Q: The target is an anti-sigma factor antagonist from Chlamydiaceae, or possibly one domain of it.

Target sequence: MSDIQKEEHGSTTIFHLHGKLDGISSPEVQENISQSLAAGSKNIILDCAHLDYMSSAGIRVLLQSYHQVGQHSGKIVLTTVPKTIEQTLYVTGFLSYFKIFNTVDEAIQTLNKDGD

Starting minibinder, 70 residues: NRKPEVDKKQAKDLEKALGAENFKRLLEDLLESVEELQEQARKEKKDKKVKKEFLEMIEKLEKAIKKALQ

In silico complex, binder last:
């Protein structure tokens, strides 16, 4: 994954992931999340609608980001997760810690309510 | 939402979709990542409550991954 698109909505930052989240793309994604949190973002949405693949390195980014967001008293959520990726997260137990929404708008509405 | 645990049927379905070698490699690499994050978090000096909660999460994920590898 070489293309990461970023949007801001209040204190929530949305990253639109494309292609693969693997050992090659993961450092850039992690750095972007870290920079957004340092710049004042409270919540992170990872939009997976166009994500084709997630390796163990990608799941590691999810874990690191979960911890980092927690250190900033915020939340990280996923949206529009493809079925195969969702199954991987389910089998490994990650769904207990990452809420998944059907759309970015739904996630924003939920995070704005909880963040108030 | 359920606590982290392996659903044997879901694990078998994913294994069929990925192939046995790819599924095993995914889980083994993930276990290594979880163990590395655990070591890093144990060294943290600040935010002890956040650290404790993360370490508890990691321990549960480690157990779920190991069960899936069986």

Where does the binder sit?

A: On a largely helical surface. There the target offers hydrophobic side chains such as Ile59, Leu63, Val91 and Phe94, along with Tyr66, Tyr90, Tyr97 and the polar Arg60 and His67. All structures and binding outcomes here are computed, not measured. Each step is compared with the baseline, meaning the best design so far.

Q: What is the expected outcome of Val50Thr in the binder?

A: Binding is likely comparable to the baseline. Val50, in helix 3, rests against the target's Gly70 and Gln71. Threonine, similar in shape but more polar, retains only the Gln71 contact, while binder Leu61 picks up target Leu63. Valine stays.

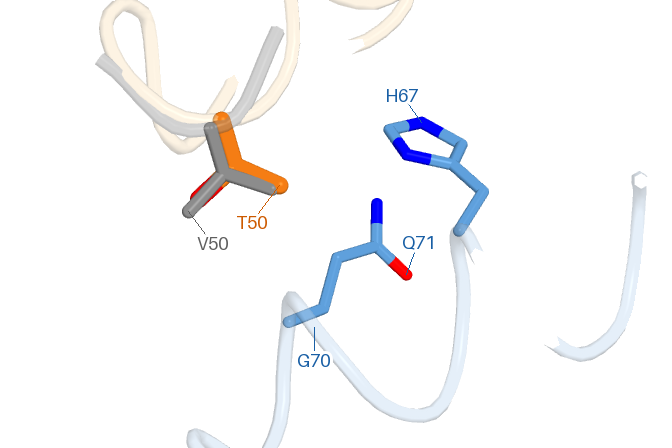
Val50Thr, with the old side chain in gray, the new one in orange, and target His67, Gly70 and Gln71 in blue. Throughout, dashed lines are the polar contacts of just the one model drawn; the text follows the consensus of the predictions, so the two can differ.

Q: Say Glu44Ser goes into the binder. Gain, loss or no real change?

A: A predicted loss. Glu44, in a loop, lies against the target's His67 and hydrogen-bonds to it. Serine gives up both interactions and only grazes target Gln71, probably because it is too short to reach the histidine. Glutamate stays.

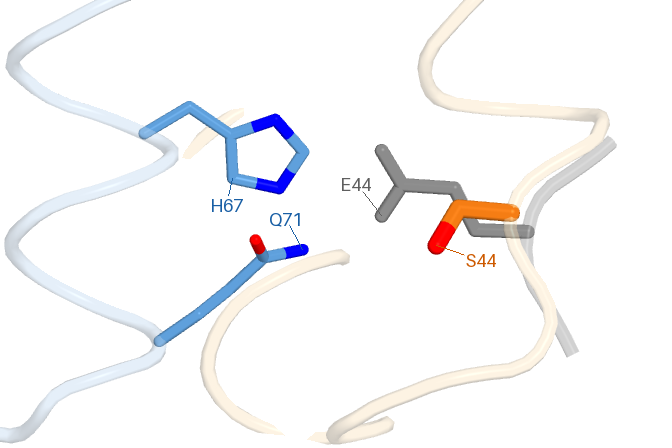
Glu44Ser beside target His67 and Gln71.

Q: Consider Met57Ile. Does it raise, lower or preserve binding?

A: It is predicted to preserve it. Either side chain at this helix 3 position sits against the target's Tyr66 and Tyr97, and binder Leu61 again gains target Leu63. The aromatic rings seem to accept a branched hydrophobic group of similar size. The baseline keeps methionine.

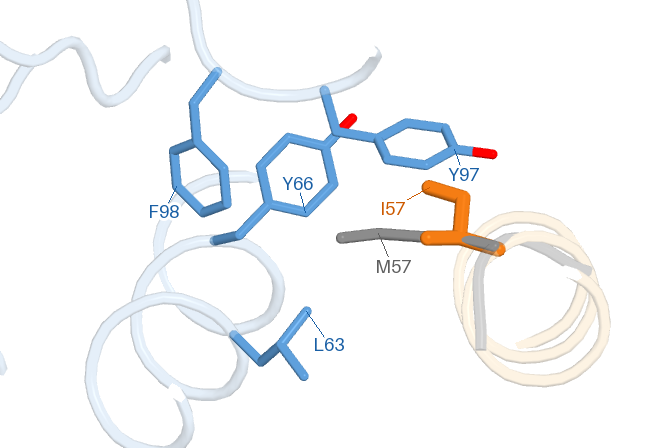
Met57Ile among target Leu63, Tyr66, Tyr97 and Phe98.

Q: In short, what should Ser33Ala do to binding?

A: It is expected to have little effect. Both residues, in helix 2, contact the target's Arg60, so the hydroxyl appears dispensable. Elsewhere, binder Leu14 loses target Gln87 and binder Leu30 loses target Phe94, without evident cost. The change is not kept.

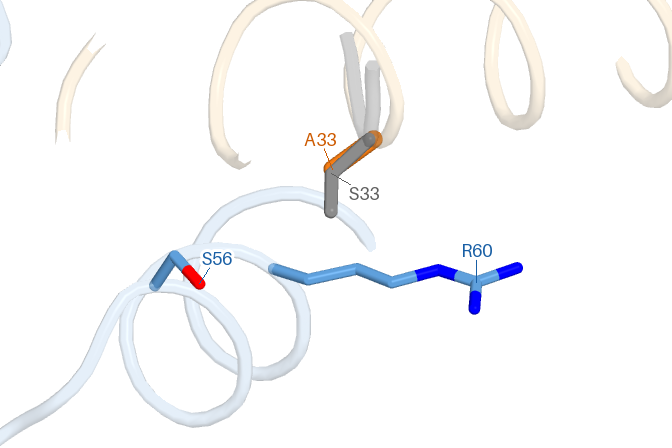
Ser33Ala with target Ser56 and Arg60.

Q: How does Ala11Ser compare with the baseline?

A: Predicted binding is about level. Ala11, in helix 1, sets its methyl group against the target's Val91, whereas the more polar serine only brushes it. Loosening this small contact seems to matter little. Alanine remains.

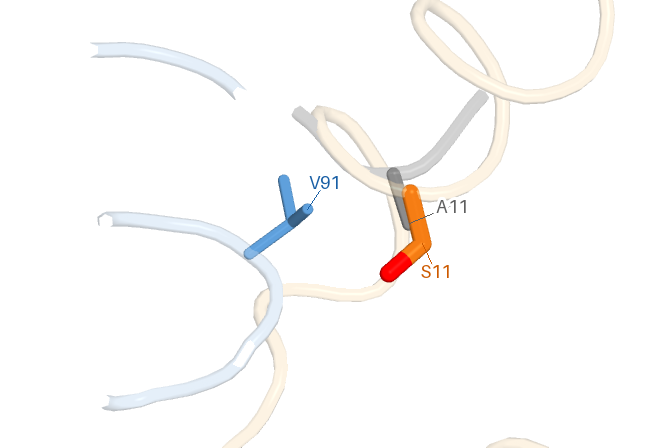
Ala11Ser next to target Val91.

Q: Suppose the binder carries Gln10Ala. Gain, loss or neither?

A: A predicted gain. Gln10, in helix 1, leans on the target's Tyr90, and so does alanine, so the contacts do not explain the result. Alanine's strong preference for helices may contribute. Gln10Ala is carried into the new baseline.

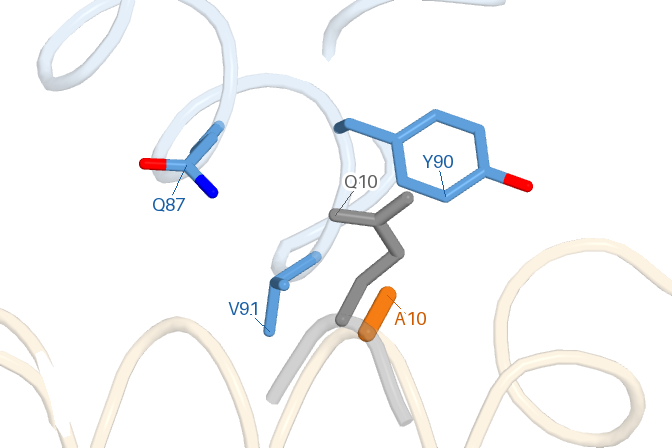
Gln10Ala with target Gln87, Tyr90 and Val91.

Q: Take Leu61Gly. Is binding raised, lowered or preserved?

A: Raised, according to the prediction. Leu61, in helix 3, contacts the target's Gly93, Phe94 and Tyr97, while glycine merely skims Thr92 and Phe94. Elsewhere, binder Arg2 now lies against target Tyr90 and hydrogen-bonds to its backbone, and binder Leu26 reaches target Ser55, although binder Leu30 loses Phe94.

Glycine usually destabilizes a helix, but removing bulk here may let the binder settle more favorably on the target. The baseline now includes both Gln10Ala and Leu61Gly.

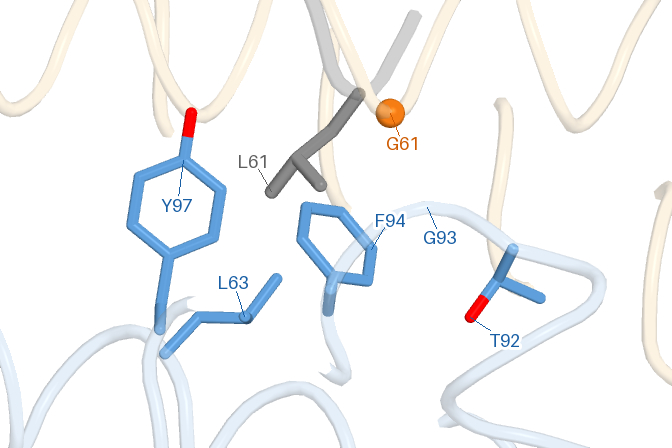
Leu61Gly facing target Leu63, Thr92, Gly93, Phe94 and Tyr97.

Q: Briefly, what is the expected effect of Gly61Trp?

A: It is expected to weaken binding greatly. Where glycine hardly meets the target, tryptophan presses against Ile59, Leu63, Thr92, Gly93 and Phe94 and hydrogen-bonds to the Thr92 backbone. Binder Phe23 also gains target Val91. However, binder Arg2 loses its hydrogen bond, and binder Leu14 and Leu26 lose target Gln87 and Ser55, respectively.

The large ring may wedge the binder out of its preferred position, which would fit leucine also faring worse than glycine. More contact at one residue need not make a better interface. Glycine stays.

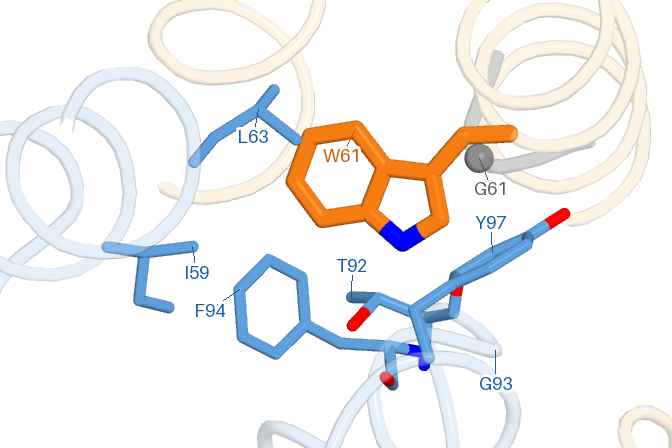
Gly61Trp among target Ile59, Leu63, Thr92, Gly93, Phe94 and Tyr97.

Q: What is the outlook for Met57Trp relative to the baseline?

A: Predicted binding is severely impaired. In this baseline, Met57 nestles among the target's Tyr66, Phe94, Tyr97 and Phe98. Tryptophan keeps those partners and adds Leu63, but binder Arg2 comes away from target Tyr90, and binder Lys60 from target Gly93. Since isoleucine is tolerated in the starting design, the trouble is plausibly the size and rigidity of the ring. Methionine is retained.

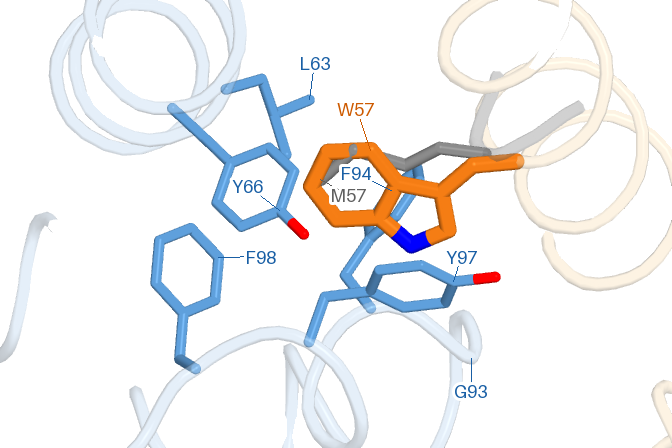
Met57Trp with target Leu63, Tyr66, Gly93, Phe94, Tyr97 and Phe98.

Q: Say Ala10Gln puts the glutamine back. Gain, loss or no real change?

A: No real change is predicted. Like alanine, glutamine contacts the target's Tyr90, and it now also hydrogen-bonds to Gln87, while binder Lys60 loses target Gly93. Alanine's earlier advantage may depend on context: with Gly61 present, the new bond could compensate. Ala10 stays.

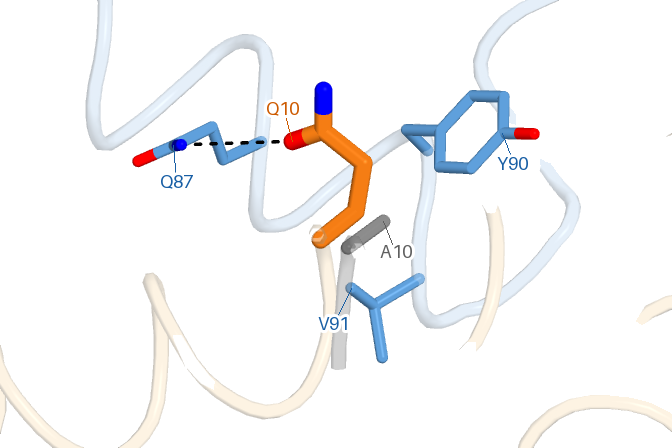
Ala10Gln beside target Gln87, Tyr90 and Val91.

Q: Consider Val50Ser. Does binding rise, fall or hold?

A: It is predicted to hold. Valine's packing against the target's Gly70 and Gln71 gives way to glancing contact with these and His67. Together with the threonine result, this suggests that position 50 does not need a hydrophobic side chain. The baseline is unchanged.

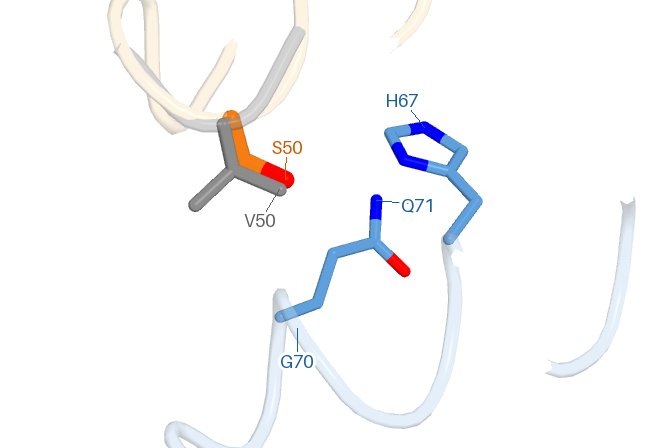
Val50Ser near target His67, Gly70 and Gln71.

Q: What should Leu14Val do?

A: Little effect on binding is expected. Leu14, in helix 1, spans the target's Gln87, Thr88 and Val91, but the shorter valine reaches only Gln87. Binder Asp13 gains a hydrogen bond to that glutamine, binder Leu18 meets target Tyr53, binder Leu26 trades target Ser56 for Thr88, and binder Arg2 loses its hydrogen bond. These shifts may cancel out. Leucine stays.

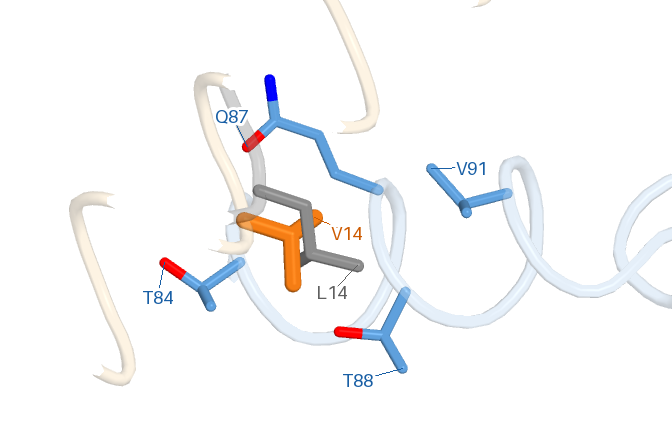
Leu14Val with target Thr84, Gln87, Thr88 and Val91.

Q: How is Asp13Lys expected to fare against the baseline?

A: Likely about the same. Asp13, in helix 1, has only faint contact with the target's Gln87. Lysine brings a positive charge near the target's Lys83, and binder Arg2 loses its hold on target Tyr90. Like charges repel, but water may screen them at this peripheral position. Aspartate remains.

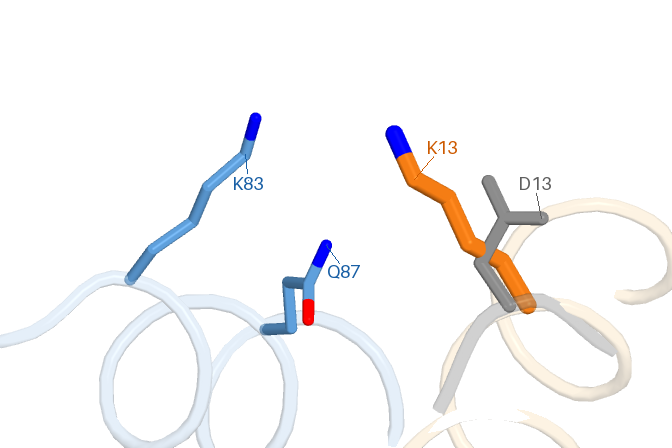
Asp13Lys near target Lys83 and Gln87.

Q: Suppose Lys60Gln is introduced. Gain, loss or neither?

A: Neither, by the prediction. Lys60, in helix 3, lies along the target's Gly93 and Tyr97 and hydrogen-bonds to Ser96. Glutamine keeps the Ser96 and Tyr97 interactions and hydrogen-bonds to the Gly93 backbone. Binder Glu53 also gains packing and a hydrogen bond with target Tyr66. A long hydrogen-bonding side chain seems sufficient, charged or not. Lysine stays.

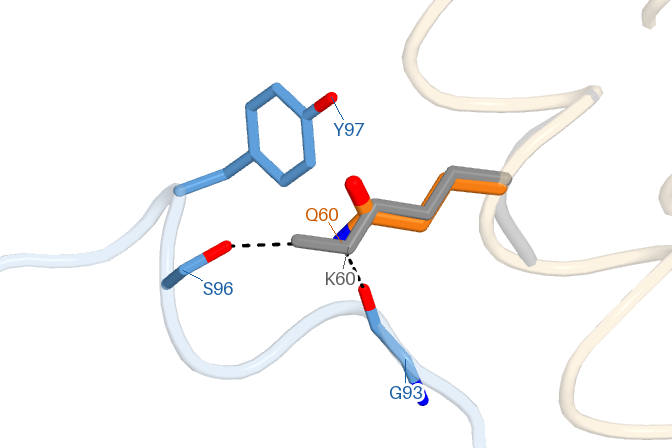
Lys60Gln alongside target Gly93, Ser96 and Tyr97.

Q: Take Val34Leu. Does it raise, lower or preserve binding?

A: Modelled binding is preserved. Both side chains reach from helix 2 to the target's Phe94, so there appears to be room for an extra carbon but no reward for it. The change is not carried forward.

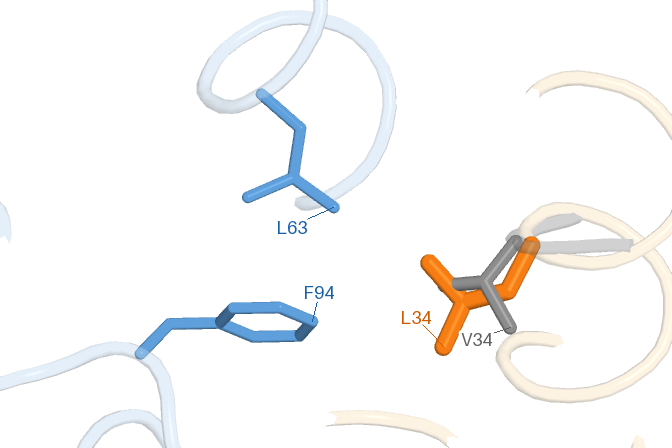
Val34Leu with target Leu63 and Phe94.

Q: What effect is expected from Ile58Val?

A: Essentially none. Ile58, in helix 3, only grazes the target's Leu63, and valine sits just as lightly by Phe94. With so little contact, trimming a carbon probably costs little. Isoleucine remains.

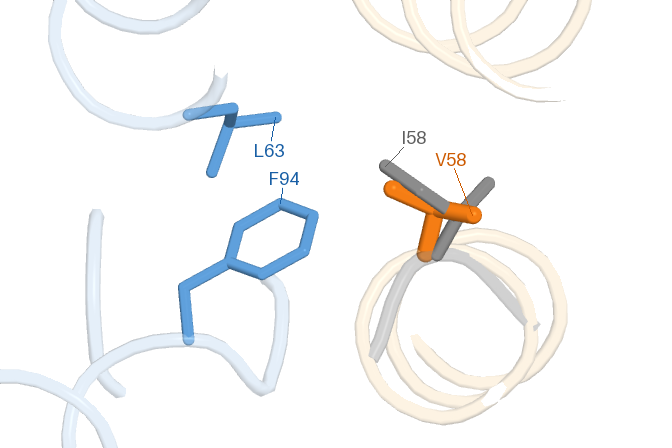
Ile58Val near target Leu63 and Phe94.

Q: Which design comes out best overall?

A: The one carrying Gln10Ala and Leu61Gly. It is predicted to bind far better than the start, and its interface is modelled with confidence.

Final sequence: NRKPEVDKKAAKDLEKALGAENFKRLLEDLLESVEELQEQARKEKKDKKVKKEFLEMIEKGEKAIKKALQ

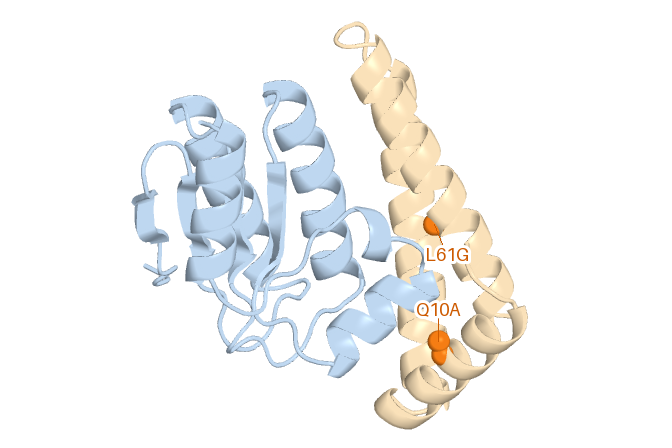
The whole final complex, with the target in pale blue, the binder in pale orange, and the changes Gln10Ala and Leu61Gly as orange spheres.

Q: What does this target want from a binder?

A: The predictions favor hydrophobic contact without excess bulk. Binder position 57 suits a medium-sized side chain against the target's aromatic cluster: methionine or, at least in the starting design, isoleucine. At position 61, facing target Thr92 and Phe94, glycine does best of the residues tried. Binder Leu30, Leu37 and Phe54 cover the patch around target Ile59 and Leu63, though no step tests them.

Among polar contacts, the predictions favor glutamate at binder position 44, within reach of target His67. Binder Glu36 forms a salt bridge with target Arg60, and binder Arg2 and Asp7 hydrogen-bond to target Tyr90, but these residues are never varied, and the Arg2 bond can vanish without a predicted penalty. Alanine at binder position 10 helps in the starting design, while glutamine matches it once Gly61 is present.

Binder positions 11, 13, 14, 33, 34, 50, 58 and 60 tolerate the changes tried. What the predictions disfavor is shortening Glu44 to serine and, above all, placing tryptophan at 57 or 61.